# Design review of an antibody Fv against Sm D2

The binder covered a surface made mostly of β-strands, with a few adjoining loop residues, on small nuclear ribonucleoprotein Sm D2 from flowering plants (Mesangiospermae). Structures and outcomes alike were computed, with each verdict resting on a predicted interface and none on an experiment.

Target sequence: MMSVKNNTQVLINCRNNKKLLGRVRAFDRHCNMVLENVREMWTEIPKTGRGKKKALPVNKDRFISKMFLRGDSVIIVLRNPK

Starting design: VH: QVQLVQSGAEVKKPGASVKVSCKGSGYTFTRYYIHWVRQAPGQRLEWIGEIFPADGFTYYNQKFKGRVTLTVDISASTAYMELSSLRSEDTAVYYCARASLSIKSLGTLLVWGQGTLVTVSS VL: DVVMTQSPLSLPVTPGEPASISCRSSQSLLMPGLGSLLNWYLQKPGQSPQLLIYGASNRFSGVPDRFSGSGSGTDFTLKISRVEAEDVGVYYCMQGLEKPYTFGQGTKVEIK

Predicted structure:
């Protein structure tokens, strides 16, 4: 059975309330990272400005092929998420 | 000392396949991407693809789609490139190279094998 | 694919004189937060390529300070302040931003 411990895929909770699921390509001692094949995920509550009392949360995502992530933006890093 | 040592030169006929090996030593083989690059006579360097040994993840240059397969044997610390349906224009020196993990040197190929000449001729 | 274009393709030089090699990419190589992912390699006769410059302007460890890189985005330059006999070979720029990674045509530097 191949070890899951060698997988570079991570789930990252960021301070801007976004989550990133992607492959770690590079990193440094300050936890700055380059990620590839990233799925960025977050939740929005729509605003209308027309007196609508409450809207339901909407889950959003987008694909980012490669990105730099500052270490100071990271709350938690989870390796090999399920 | 980090090294990549490749298998010896090969002569093939059109339509055959070739499998080039690349043995890594002096580092933790599973932690670094291995890239493959070729250089035909008088031509520029051409990127073929990459493999991450720990989980076998691959990405191929679409120019070689369907003809190239990258594999690893972790227990032997060896990467392999197999190119099938060979043509005369596949005559080239084939290199393996190990990528950097460092953000500062992202996208670089730091350690190169010595190269393997593959000649395709009738 | 990102197209990398070098000039000149052949550069005969007199030892002790400067040399300059241009590399242009068909799209920006800038990665926000990191800079431009442009690398320079030297392939000496009979050898594998070796890294000289990464991130457009950073000399790799052990590379003499007569080598310098500059440029950003799409236009890049490698300079050799005083060419030595050991500097002969073919110089390649390479972009490391988008797959497939691509190289320039090469610039052959030789003593005239």
């Amino acid at each position: 059975m191949m070890s899951v411990k060698n997988n570079t895929q991570v789930l990252i909770n960021c301070r801007n309330n976004k989550k990133l699921l992607g492959r770690v390509r590079a990193f440094d001692r300050h936890c700055n990272m380059v990620l590839e094949n990233v799925r960025e995920m977050w939740t929005e509550i729509p605003k209308t400005g027309r007196g609508k009392k409450k809207a339901l949360p909407v889950n959003k995502d987008r694909f980012i092929s490669k990105m730099f992530l500052r270490g100071d933006s990271v709350i938690i890093v989870l390796r090999n998420p399920k | 000392q980090v090294q990549l040592v490749q298998s010896g030169a090969e002569v093939k006929k059109p339509g055959a396949s070739v499998k080039v090996s690349c043995k890594g030593s002096g580092y933790t083989f599973t932690r670094y991407y291995i890239h493959w690059v070729r250089q035909a006579p008088g031509q520029r360097l051409e990127w073929i693809g990459e493999i991450f040994p720990a989980d076998g993840f691959t990405y191929y240059n679409q120019k070689f789609k369907g003809r190239v397969t990258l594999t690893v044997d972790i227990s032997a610390s060896t990467a392999y490139m197999e190119l099938s349906s060979l043509r005369s224009e596949d005559t080239a020196v084939y290199y393996c190279a190990r990528a950097s993990l460092s953000i500062k040197s992202l996208g670089t190929l730091l350690v190169w094998g010595q190269g393997t000449l593959v000649t395709v001729s009738s | 694919d990102v197209v990398m274009t070098q000039s000149p393709l052949s550069l005969p030089v007199t030892p002790g004189e400067p040399a300059s090699i241009s590399c242009r990419s068909s799209q920006s190589l800038l990665m926000p937060g990191l800079g431009s992912l442009l690398n320079w390699y030297l392939q000496k006769p009979g050898q594998s390529p070796q890294l000289l410059i990464y991130g457009a302007s950073n000399r790799f460890s052990g590379v003499p300070d007569r080598f310098s890189g500059s440029g950003s985005g799409t236009d890049f330059t490698l300079k050799i302040s005083r060419v030595e006999a050991e500097d002969v070979g073919v110089y390649y720029c390479m972009q490391g931003l988008e797959k497939p990674y691509t190289f320039g045509q090469g610039t052959k530097v030789e003593i005239k």

HC and LC mark the binder's heavy and light chains, and residues without either label belong to the target. Numbering runs sequentially along each chain and follows no antibody scheme.

In the starting model, HC E50, HC D55 and LC K99 formed salt bridges with target R25, R23 and E36, respectively. HC I103 lay across a patch that included A26, F27, M33 and F68, while the light chain met the strand from K66 to F68. Each round was built on, and compared with, the best design up to that point, called the reference.

## 1. LC G96→S

LC G96→S was predicted to be harmless but brought no gain. This CDR-L3 position hydrogen-bonded to target K66 through its backbone both before and after the swap, so there appeared to be room for a small side chain. The starting design remained the reference.

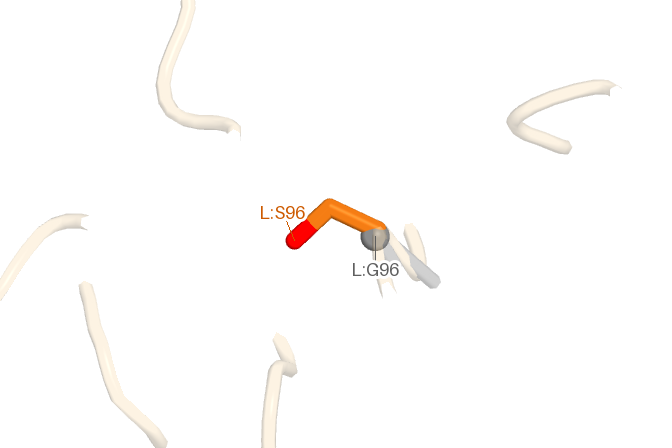
LC G96→S has no target residue near enough to draw; close-ups show the old side chain in gray, the new one in orange and target residues in blue. Throughout, dashed lines are the polar contacts of just the one model drawn; the text follows the consensus of the predictions, so the two can differ.

## 2. HC D55→W, HC F57→E and LC Y101→W

Together, HC D55→W, HC F57→E and LC Y101→W underperformed badly in silico. In the reference, CDR-H2 held target R23 through a salt bridge from HC D55 and the ring of HC F57, while LC Y101 in CDR-L3 grazed R25, E36 and K66. The variant could not be placed reliably on the target, so its contacts were unknown. Disrupting the hold on R23 was a plausible cause, but no swap could be singled out, and none was kept.

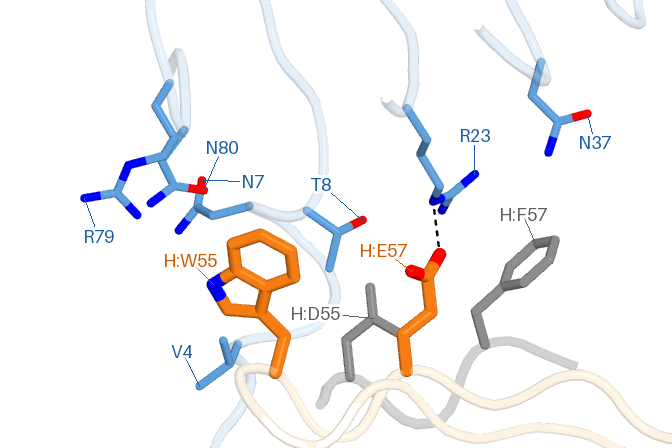
HC D55→W and HC F57→E are shown with target residues including N7, T8, R23 and N37.

## 3. HC G107→D

HC G107→D was expected to enhance affinity. The CDR-H3 glycine had made no lasting contact, whereas aspartate formed salt bridges with target R25 and K66. Pairing a carboxylate with these positive side chains apparently outweighed both its closeness to the negative E36 and the loss of a backbone hydrogen bond between HC L101 and target F27. This variant became the reference.

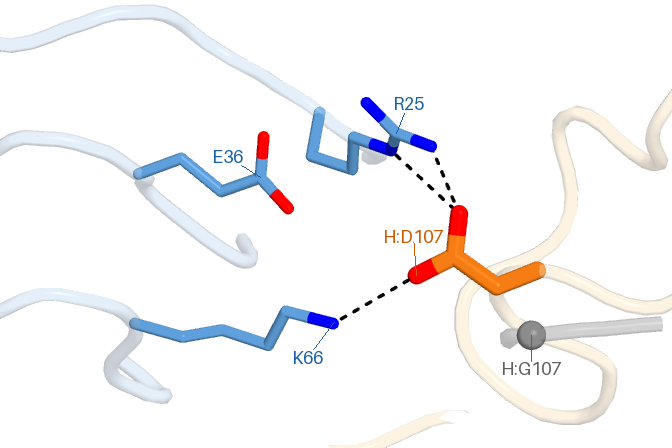
HC G107→D is shown with target R25, E36 and K66.

## 4. HC I103→Y, LC K99→N and LC Y101→W

The combination of HC I103→Y, LC K99→N and LC Y101→W was predicted to be very harmful. In CDR-H3, tyrosine still lay against target A26, D28 and F68 but lost isoleucine's packing with F27, N32 and M33. In CDR-L3, the neutral asparagine gave up the salt bridge to E36, and tryptophan, which lacks tyrosine's hydroxyl, lost a hydrogen bond that the reference made to K66. A new hydrogen bond from LC E98 to target S65 did not compensate. Any of these losses could have contributed, and the swaps were discarded.

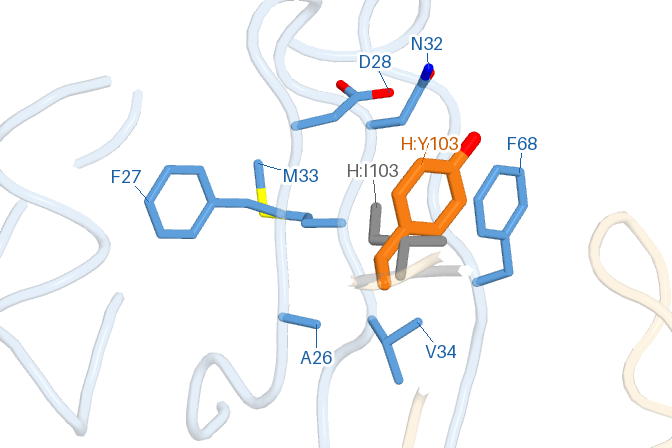
HC I103→Y is shown among target A26, F27, D28, N32, M33, V34 and F68.

## 5. LC M31→L

With LC M31→L, the design outperformed the reference in silico. In the reference, this CDR-L1 methionine rested only against target K66, while leucine also reached M67 and F68. The branched, less flexible side chain probably sat more snugly on this strand. LC E98 also gained a hydrogen bond to target S65, and the swap was carried forward.

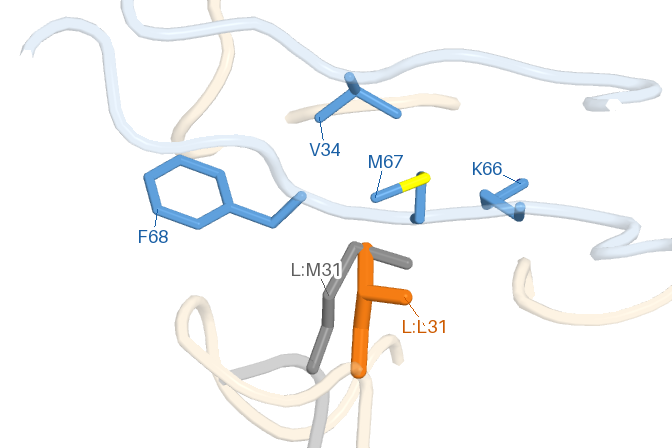
LC M31→L is shown beside target V34, K66, M67 and F68.

## 6. HC D55→W, HC F57→Q and LC K99→F

Reduced affinity was expected from HC D55→W, HC F57→Q and LC K99→F. The tryptophan lay against target N7 and T8, the glutamine hydrogen-bonded to N7 while staying against R23, and HC Y33 also met N7. However, the salt bridges from HC D55 to R23 and from LC K99 to E36 were gone. The added contacts seemed a poor exchange for those charge pairs, although the individual effects could not be separated. The reference stayed as it was.

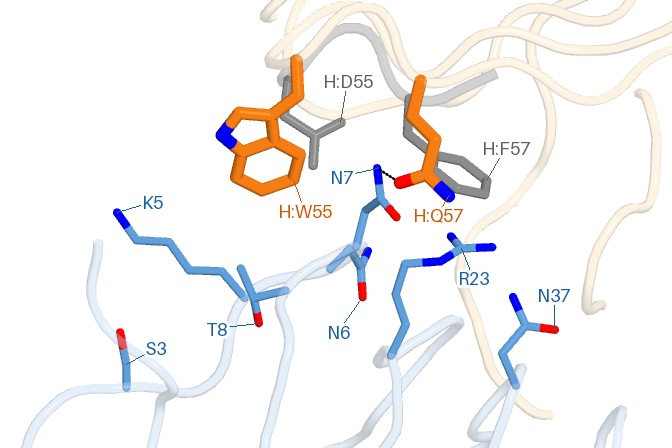
HC D55→W and HC F57→Q are shown with target residues including N6, N7, T8 and R23.

## 7. HC G56→S, HC L101→N and LC G96→A

As a group, HC G56→S, HC L101→N and LC G96→A were predicted to be helpful. HC position 56 in CDR-H2 had no stable target contact in either form. In CDR-H3, HC N101 brushed R25 and A26, where leucine had brushed only A26, and LC A96 preserved the backbone hydrogen bond to K66. Elsewhere, HC D107 lost its salt bridge to K66 and LC E98 its bond to S65. The contacts did not explain the gain. All three swaps entered the reference.

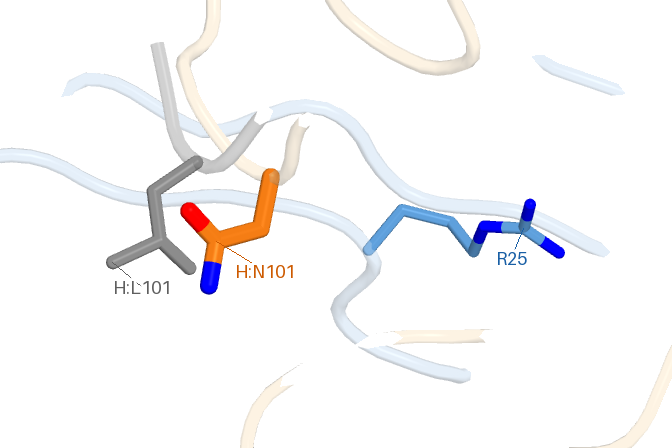
HC L101→N is shown with target R25.

## 8. HC F57→Y

HC F57→Y performed on a par with the reference in silico and was not adopted. Either ring lay against target R23, suggesting that the flat aromatic face served the arginine and the extra hydroxyl added little.

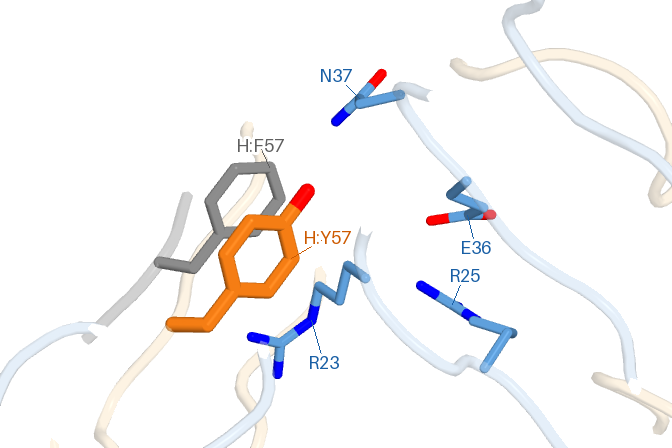
HC F57→Y is shown with target R23, R25, E36 and N37.

## 9. LC L37→I

Little change in affinity was expected from LC L37→I. The CDR-L1 leucine only skimmed target K66, and isoleucine made no consistent contact. Such a marginal interaction probably left little to lose. The reference kept leucine.

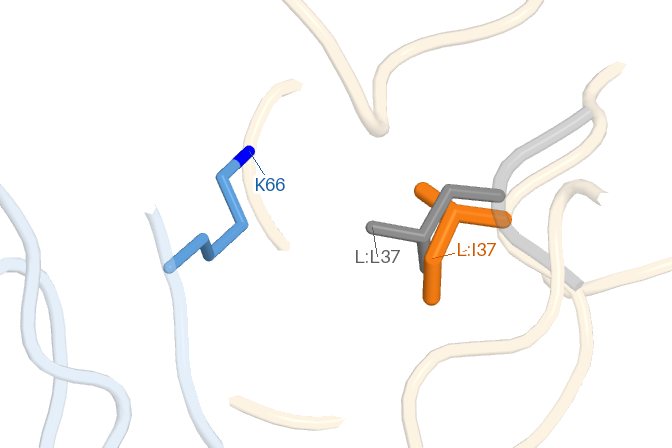
LC L37→I is shown with target K66.

## 10. LC L97→K

The swap LC L97→K was predicted to be harmless, without being an improvement. This CDR-L3 position lost its backbone hydrogen bond to target K66 and retained only a glancing contact, while LC E98 regained its bond to S65. The two changes may have offset each other. Lysine was not carried forward.

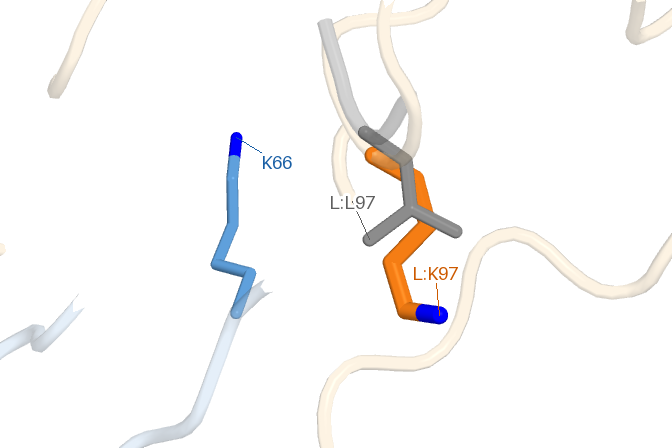
LC L97→K is shown beside target K66.

## 11. HC A54→E, LC L97→A and LC K99→N

A variant carrying HC A54→E, LC L97→A and LC K99→N underperformed in silico. The CDR-H2 alanine had nestled against target N6, whereas the larger, charged glutamate merely brushed V4 and K5. CDR-L3 lost the LC L97 backbone bond to K66 and the LC K99 salt bridge to E36, and LC L31 came away from M67 and F68. HC D107 regained its bridge to K66 and LC L34 met V34, but the scattered losses apparently weighed more. The swaps were dropped, with no single one identified as the cause.

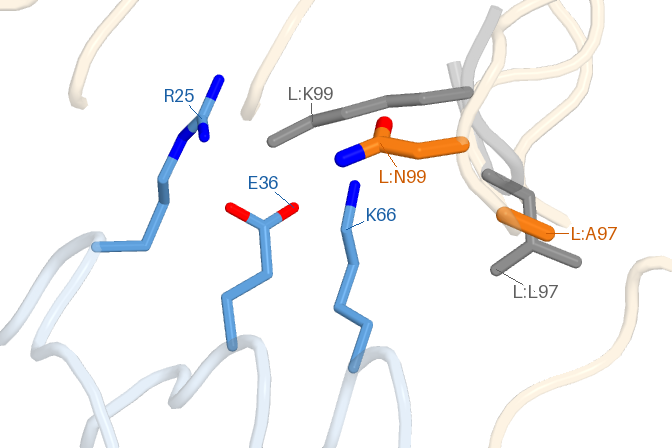
LC K99→N and LC L97→A are shown with target R25, E36 and K66.

## 12. LC L31→Y

LC L31→Y was expected to reduce affinity. Tyrosine kept leucine's packing against target K66, M67 and F68 and added hydrogen bonds to the backbone of K66 and M67, while LC L34 gained contact with V34. Yet LC A96, LC L97 and LC Y101 all lost their hydrogen bonds to K66. The bulkier ring may have made its own contacts at the expense of neighbouring CDR-L3. Leucine was retained.

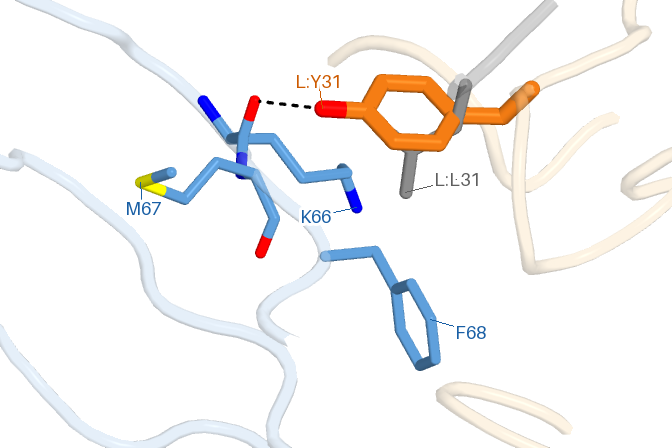
LC L31→Y is shown with target K66, M67 and F68.

## 13. HC F52→L

Predictions rated HC F52→L as neutral. In the reference, this CDR-H2 phenylalanine made only light contact with target T8 and R23, and leucine still grazed R23. The ring therefore seemed dispensable, but without a gain the reference was unchanged.

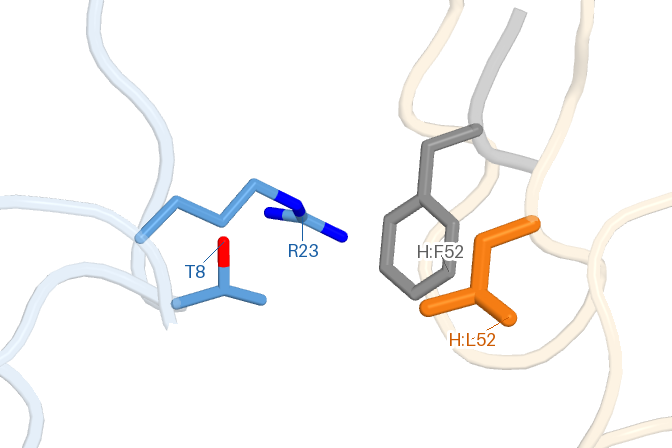
HC F52→L is shown near target T8 and R23.

## 14. HC D107→G

Restoring the starting residue with HC D107→G was predicted to be harmful. Glycine removed the like-charge approach to target E36 but also the salt bridge to R25, and LC L97 lost its backbone bond to K66. Together with round 3, this suggested that aspartate was valuable here even when it bridged only to R25. It stayed in the reference.

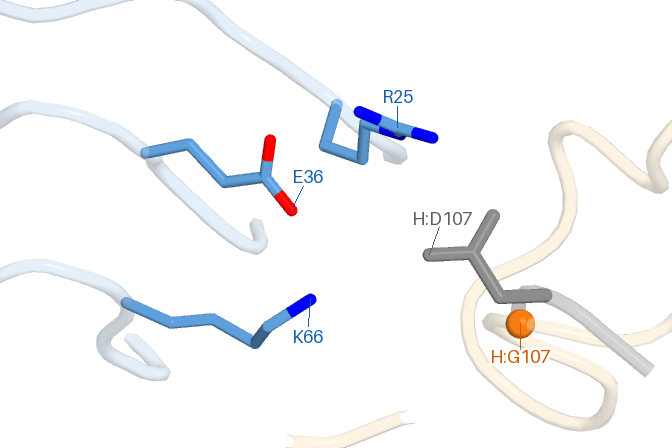
HC D107→G is shown with target R25, E36 and K66.

## 15. HC I103→V

HC I103→V roughly matched the reference in silico. The shorter valine still covered target A26, F27, D28 and F68 but no longer reached N32, M33 or V34. A compact, branched hydrophobic side chain thus seemed sufficient without those further contacts. Isoleucine was kept.

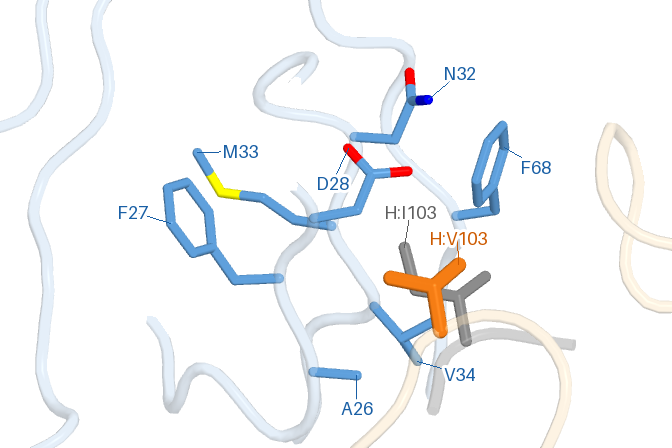
HC I103→V is shown among target A26, F27, D28, N32, M33, V34 and F68.

## The final design

The best design overall came from round 7 and carried HC G56→S, HC L101→N, HC G107→D, LC M31→L and LC G96→A. It far outperformed the start in silico, and its interface was predicted with moderate confidence.

Final design: VH: QVQLVQSGAEVKKPGASVKVSCKGSGYTFTRYYIHWVRQAPGQRLEWIGEIFPADSFTYYNQKFKGRVTLTVDISASTAYMELSSLRSEDTAVYYCARASNSIKSLDTLLVWGQGTLVTVSS VL: DVVMTQSPLSLPVTPGEPASISCRSSQSLLLPGLGSLLNWYLQKPGQSPQLLIYGASNRFSGVPDRFSGSGSGTDFTLKISRVEAEDVGVYYCMQALEKPYTFGQGTKVEIK

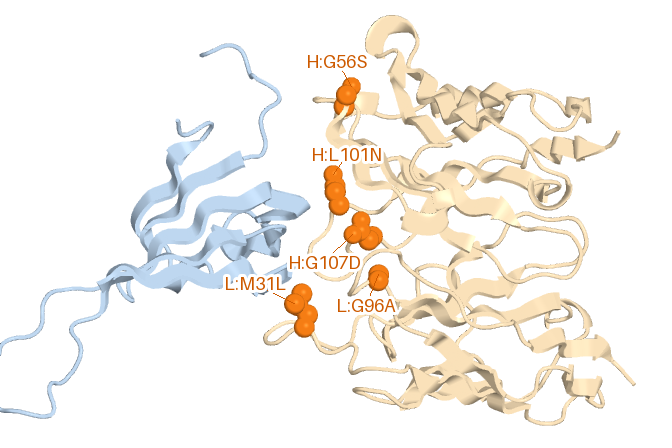
The final complex is shown with the target in pale blue, the binder in pale orange and the side chains that differ from the start as orange spheres.

## What the predictions favored on this target

At the target's charged residues, the predictions favored complementary charges. The firmest case was aspartate at HC 107 facing R25, tested alone in both directions. HC E50 also paired with R25 but was never varied. HC D55 against R23 and LC K99 against E36 looked worth preserving, since every variant that replaced either underperformed, though always alongside other swaps. Phenylalanine and tyrosine served about equally at HC 57, against R23.

For packing, the models favored branched aliphatic side chains: isoleucine or valine at HC 103 over A26, F27 and F68, and leucine at LC 31 along K66 to F68. They disfavored tyrosine at LC 31 and, less certainly, at HC 103.

In CDR-L3, they favored keeping the hydrogen bonds to K66 largely intact, with a small residue at LC 96 and tyrosine at LC 101, where tryptophan appeared only in combinations that fared poorly. HC 52, LC 37 and LC 97 each tolerated the single swap tried. The main pattern to avoid was a bulky replacement that gained local contacts while costing existing salt bridges or the hydrogen bonds around K66.